Interviewer: Which surface of the bacterial transcriptional activator CzcR does this nanobody cover?

The target sequence is: MRILVAEDNPVTATYLRTVLERKGWSVEIALDGARALELIERERFDAVLVDWILPRYDGIDVLRAVRQRHGEPPPYVAIVTVVDSIAAQQYCIACGANAFFVKPIQPDAVIASIEEYYRQFQQ

The starting nanobody is: EVQLVESGGGLVQPGGSLRLSCTTSTSILSLYAVGWYRQAPGKQRELVASISSRGDTVYADSMKGRFTISRDNARNTVFLEMNNLTTEDTAVYYCNALLRTSSGNILAYWGQGTQVTVSS

Predicted starting complex, target first:
Amino acid sequence: MRILVAEDNPVTATYLRTVLERKGWSVEIALDGARALELIERERFDAVLVDWILPRYDGIDVLRAVRQRHGEPPPYVAIVTVVDSIAAQQYCIACGANAFFVKPIQPDAVIASIEEYYRQFQQ
Amino acid sequence: EVQLVESGGGLVQPGGSLRLSCTTSTSILSLYAVGWYRQAPGKQRELVASISSRGDTVYADSMKGRFTISRDNARNTVFLEMNNLTTEDTAVYYCNALLRTSSGNILAYWGQGTQVTVSS
Repeated sequence: MRILVAEDNPVTATYLRTVLERKGWSVEIALDGARALELIERERFDAVLVDWILPRYDGIDVLRAVRQRHGEPPPYVAIVTVVDSIAAQQYCIACGANAFFVKPIQPDAVIASIEEYYRQFQQ
Repeated sequence: EVQLVESGGGLVQPGGSLRLSCTTSTSILSLYAVGWYRQAPGKQRELVASISSRGDTVYADSMKGRFTISRDNARNTVFLEMNNLTTEDTAVYYCNALLRTSSGNILAYWGQGTQVTVSS
């Protein structure tokens, strides 16, 4: 799996990278939305974990960019945020997110969510 | 604090149309998104449609093609045009605003709701 982690806190981003790399996945880090958009333009990621609030462009901007590309199966996108409200969750899902995670993120829950998403295509 | 006032609800026959309005106390350009949610008796509150400060629209899948969200920035008003209404559209319709704070949080503000009843 090729993973993009878009997170402006480098300690959090490195923690997520470490856990995901132990799973055997390749991880790229973007510390702001502009960098995330550049990386998405250059290559396909299987999953994108993006903080809703990022410098320059936000997580919804990144999500929209991923959804404008053609890809089969569609990439997994999760929005990560400190916000825990049903309005925020439903807004993100309507924008095309596969999942919504409230910080502090649990990397094992993220791994399970990505694996569950891709299991549906293994037939 | 953001105050939201809904209007335009009422009783309508199946197949009819209504236009809901939501006026905000703050410029809608300063809010992350303004939208409509609905809640039928005994059901969860669910998104209907929302429009971002940049004008990007989103709709719940079941509402596509029948409902249209729009805005008048000068009057701080967001509209929901509802067409081809059925009894399943009967609910209280709530205006919601998402506000991005300077600390990076997203806060939600709600109106008091307006009743829409679709009945023969």

Designer: It covers a patch of helices and loops where the target's aromatic Trp52 and Tyr91 lie among charged Asp58, Asp61 and Arg64 and small residues such as Ser85 and Ala87. Numbering is sequential along each chain, with no antibody scheme. All structures and outcomes here are computed predictions, untested by experiment.

Interviewer: What does Asp56→Trp do in the binder's CDR2 loop?

Designer: Predicted affinity increases greatly, and this variant becomes the parent sequence. Aspartate forms a salt bridge with target Arg64, whereas tryptophan simply lies against it, plausibly because a broad aromatic ring suits arginine's flat, charged end. A close approach between the positive charges of binder Arg54 and target Arg64 also disappears.

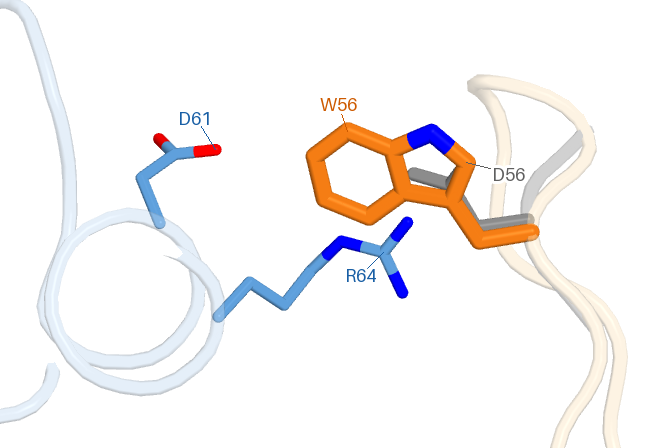
Asp56→Trp beside target Asp61 and Arg64, with the old side chain gray, the new one orange and target residues blue. In every panel, a dashed line is a polar contact in that particular model; a bond that most other predictions lack is treated as absent in the text.

Interviewer: And Ser50→Phe, also in CDR2?

Designer: It is strongly disfavored by the calculation. Serine sits against target Tyr91, and with phenylalanine no reliable binding arrangement emerges. There may be too little room for a ring.

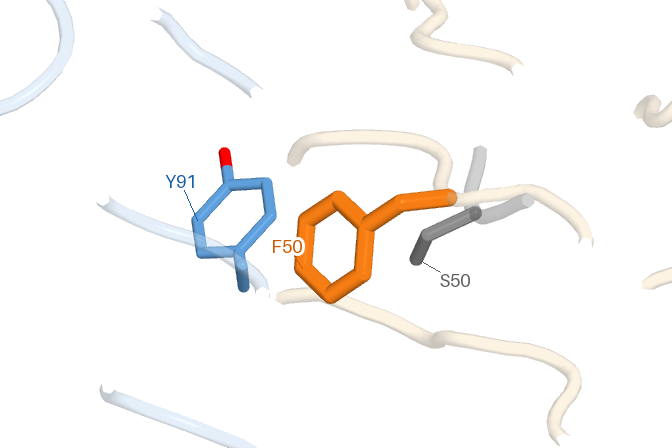
Ser50→Phe beside target Tyr91.

Interviewer: What about Arg54→Tyr in the same loop?

Designer: That is predicted to weaken binding sharply. Arginine forms a salt bridge with target Asp61, which neutral tyrosine cannot supply. The variant's placement is uncertain, so blaming the lost charge is an inference.

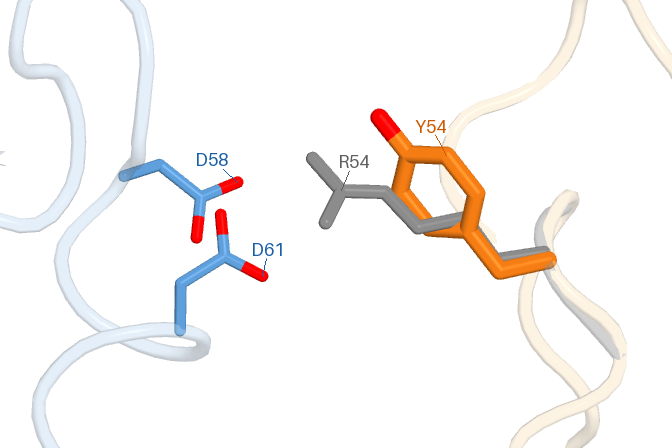
Arg54→Tyr, overlaid on the parent's pose, near target Asp58 and Asp61.

Interviewer: How does Ala108→Asp fare in CDR3?

Designer: It outperforms the parent sequence in silico and is carried forward. Alanine only grazes target Ser85, while aspartate hydrogen-bonds to it, which probably explains the gain.

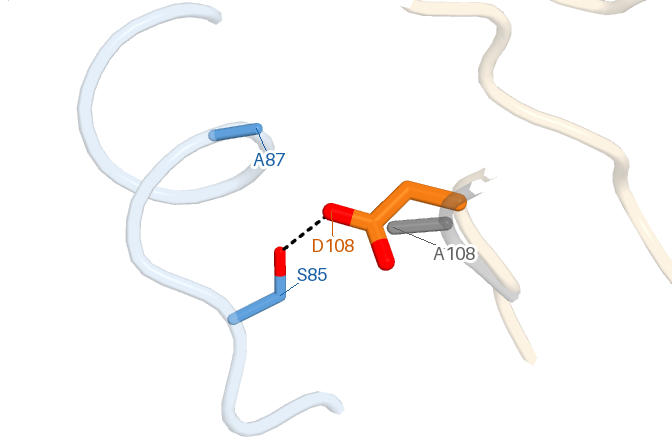
Ala108→Asp near target Ser85 and Ala87.

Interviewer: What happens with Asn105→Thr and Asp108→Leu together in CDR3?

Designer: The pair is expected to enhance affinity, and both edits join the parent sequence. Position 105 still just brushes target Val82 and Val83, and leucine trades the hydrogen bond to Ser85 for packing against it. Elsewhere, binder Leu98 gains contact with target Trp52, and binder Arg100 hydrogen-bonds to the backbone of target Leu54. The loop may settle better, but neither edit can take the credit alone.

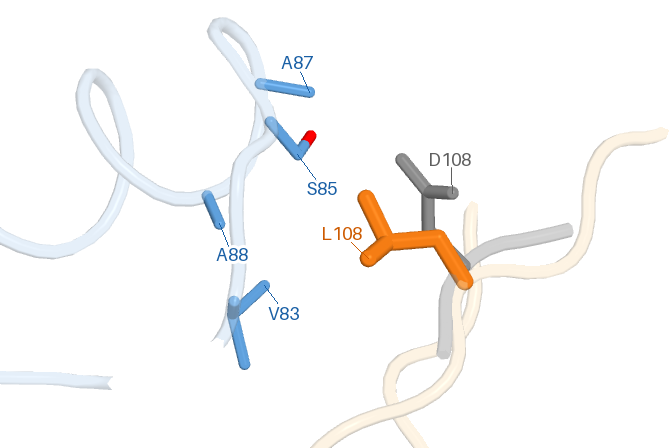
Asp108→Leu near target Val83, Ser85, Ala87 and Ala88.

Interviewer: And Ile106→Asp, between those positions?

Designer: Predicted affinity decreases steeply. Isoleucine nestles against target Trp52, Ile53 and Val83. Aspartate touches Ile53 and Val82, but brings its negative charge near target Asp51. The binder shifts, and despite some new contacts, its Tyr32 loses hydrogen bonds to target Trp52 and Asp58. A greasy patch beside an acid seems a poor home for another acid.

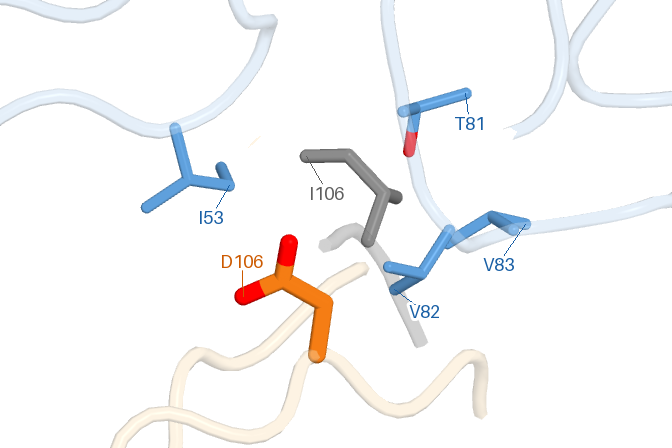
Ile106→Asp, with the old binder overlaid on the new pose, near target Ile53, Thr81, Val82 and Val83.

Interviewer: What does Tyr32→Glu do in CDR1?

Designer: It underperforms badly in silico. Tyrosine hydrogen-bonds to target Trp52 and Asp58 and rests against both, as well as Tyr91. The variant cannot be placed reliably, but glutamate lacks the ring and would probably repel Asp58.

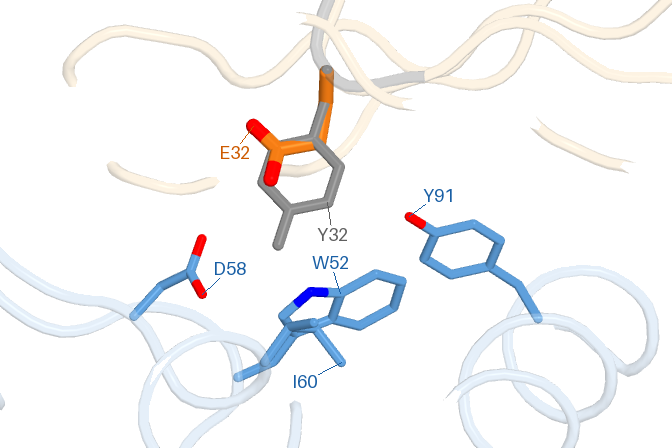
Tyr32→Glu, overlaid on the parent's pose, near target Trp52, Asp58, Ile60 and Tyr91.

Interviewer: How about Arg54→Trp with Leu98→Glu, spanning CDR2 and CDR3?

Designer: The calculation strongly disfavors them and settles on no clear complex. One edit removes the charge that pairs with target Asp61, and the other puts a charge where leucine meets target Trp52 and Tyr91. Either could be responsible.

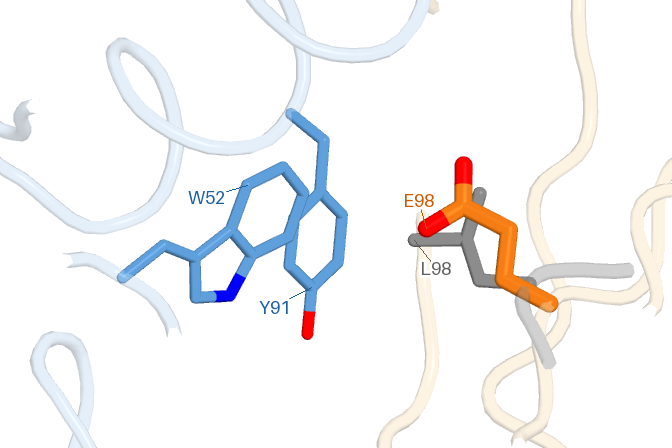
Leu98→Glu, overlaid on the parent's pose, near target Trp52 and Tyr91.

Interviewer: And Leu98→Val alone?

Designer: It is expected to reduce affinity greatly. Valine is still hydrophobic, but it is shorter and may not reach both Trp52 and Tyr91 on the target. Without a dependable structure, that remains a guess.

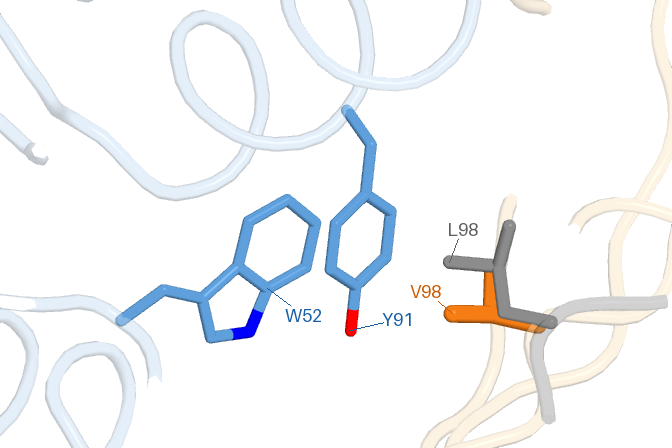
Leu98→Val beside target Trp52 and Tyr91.

Interviewer: What comes of Val58→Ile in CDR2 with Leu108→Met?

Designer: Predicted affinity is essentially unchanged, so the parent sequence stays. Isoleucine keeps valine's contacts with target Ala94 and Cys95 and adds Tyr91. Methionine lies against target Ala87 and Ala88 instead of Ser85. Together, these new contacts bring no evident advantage.

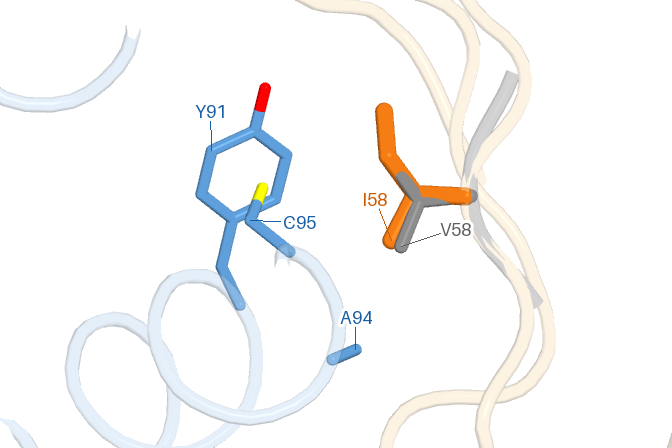
Val58→Ile near target Tyr91, Ala94 and Cys95.

Interviewer: How does Leu98→Tyr fare?

Designer: Binding is predicted to weaken greatly, and no trustworthy placement results. Tyrosine may be too bulky for leucine's space against target Trp52 and Tyr91. Taken with valine, this suggests that the site is selective about size and shape.

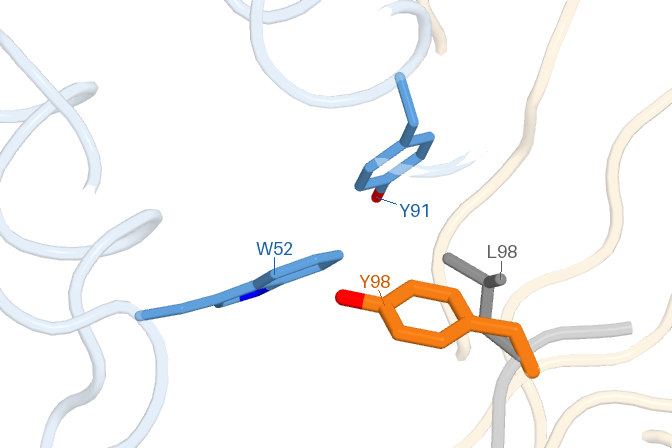
Leu98→Tyr, overlaid on the parent's pose, near target Trp52 and Tyr91.

Interviewer: What about Thr105→Ala with Leu108→Val?

Designer: This variant underperforms by a wide margin in silico. Alanine loses threonine's light touch on target Val82 and Val83, and valine only skims Ser85 and Ala87, where leucine rests against Ser85. Binder Leu98 also loses contact with target Trp52. The smaller side chains may support CDR3 less well, though their effects cannot be separated.

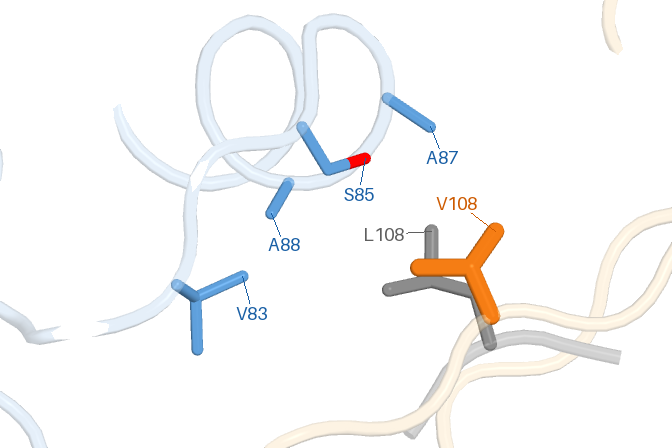
Leu108→Val near target Val83, Ser85, Ala87 and Ala88.

Interviewer: And Tyr32→Phe with Leu98→Ile?

Designer: Predicted affinity decreases sharply. Phenylalanine contacts target Asp58, Ile60 and Tyr91 but, lacking the hydroxyl, loses the hydrogen bonds to Trp52 and Asp58. Isoleucine keeps only Tyr91, so neither position now packs against Trp52. Binder Leu108 also loses its packing against target Ser85. Either conservative edit, or both, could carry the cost.

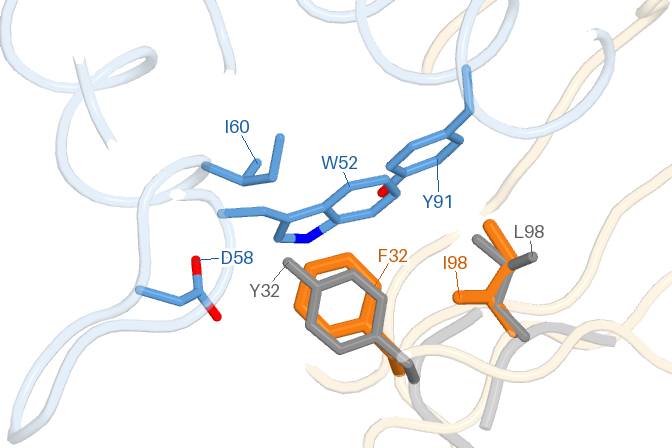
Tyr32→Phe and Leu98→Ile near target Trp52, Asp58, Ile60 and Tyr91.

Interviewer: What do Ser50→Arg and Leu108→Gly do together?

Designer: They are heavily disfavored by the calculation, which leaves the binder's position unresolved. Arginine may crowd target Tyr91 where serine fits, while glycine has no side chain to lay against target Ser85. The blame cannot be assigned to one.

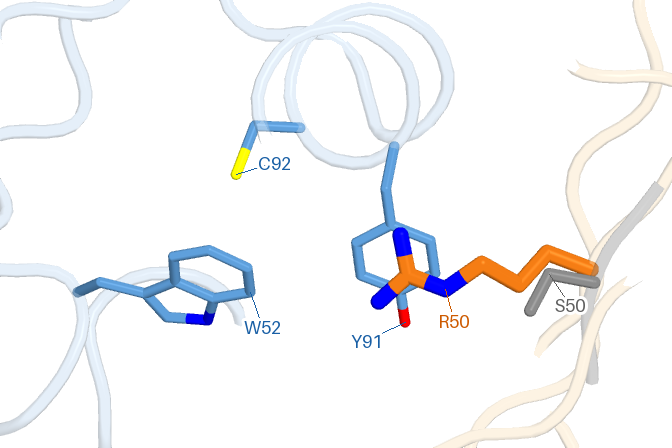
Ser50→Arg, overlaid on the parent's pose, near target Trp52, Tyr91 and Cys92.

Interviewer: And Val58→Ile by itself?

Designer: It performs about level with the parent sequence in silico and is not kept. Isoleucine again adds target Tyr91 to the contacts with Ala94 and Cys95, without evident benefit. This suggests that the methionine in the earlier pair is roughly neutral too.

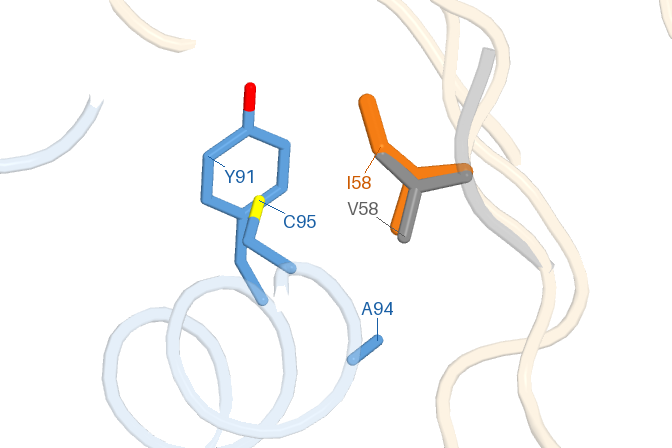
Val58→Ile beside target Tyr91, Ala94 and Cys95.

Interviewer: What does Tyr32→Lys do?

Designer: It is expected to reduce affinity. Lysine forms a salt bridge with target Asp58 but gives up tyrosine's contacts with Trp52 and Tyr91. Complementary charge may explain why the loss is milder than with glutamate, yet it apparently cannot replace the ring and hydroxyl.

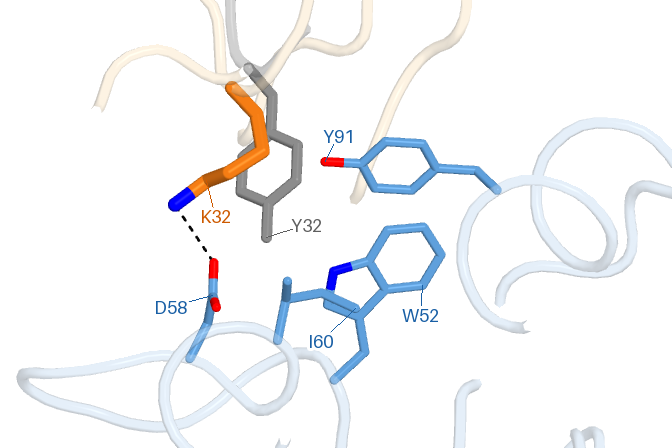
Tyr32→Lys near target Trp52, Asp58, Ile60 and Tyr91.

Interviewer: Which design comes out best overall?

Designer: The one carrying Asp56→Trp, Asn105→Thr and Ala108→Leu, the last by way of aspartate. Its predicted affinity is far above that of the start, and its interface is modelled with confidence.

Its sequence is: EVQLVESGGGLVQPGGSLRLSCTTSTSILSLYAVGWYRQAPGKQRELVASISSRGWTVYADSMKGRFTISRDNARNTVFLEMNNLTTEDTAVYYCNALLRTSSGTILLYWGQGTQVTVSS

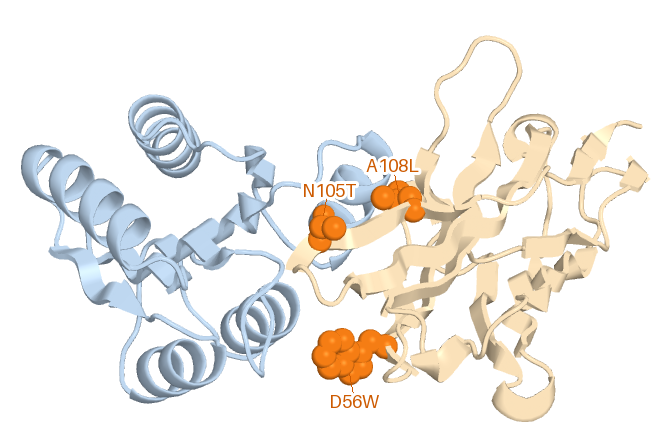
The whole final complex, with the target pale blue, the binder pale orange and side chains that differ from the start as orange spheres.

Interviewer: So what does this target want from a binder?

Designer: The predictions favor a closely fitted core around target Trp52 and Tyr91, built from the binder's Tyr32, with its ring and hydroxyl, Leu98, hydrophobic Ile106 and small Ser50. On the charged side, they favor Arg54 facing target Asp61 and Trp56 against target Arg64. Binder position 58 accepts valine or isoleucine, and position 108 suits leucine or probably methionine, alongside Thr105. Framework residues Tyr37, Arg45, Leu47 and Trp110 contact target Ala87 or Gln90, though no variant tests them.

The calculations argue against bulk at binder position 50, losing the positive charge at 54, acids at 32 or 106, reshaping Leu98, and shrinking 105 and 108 together.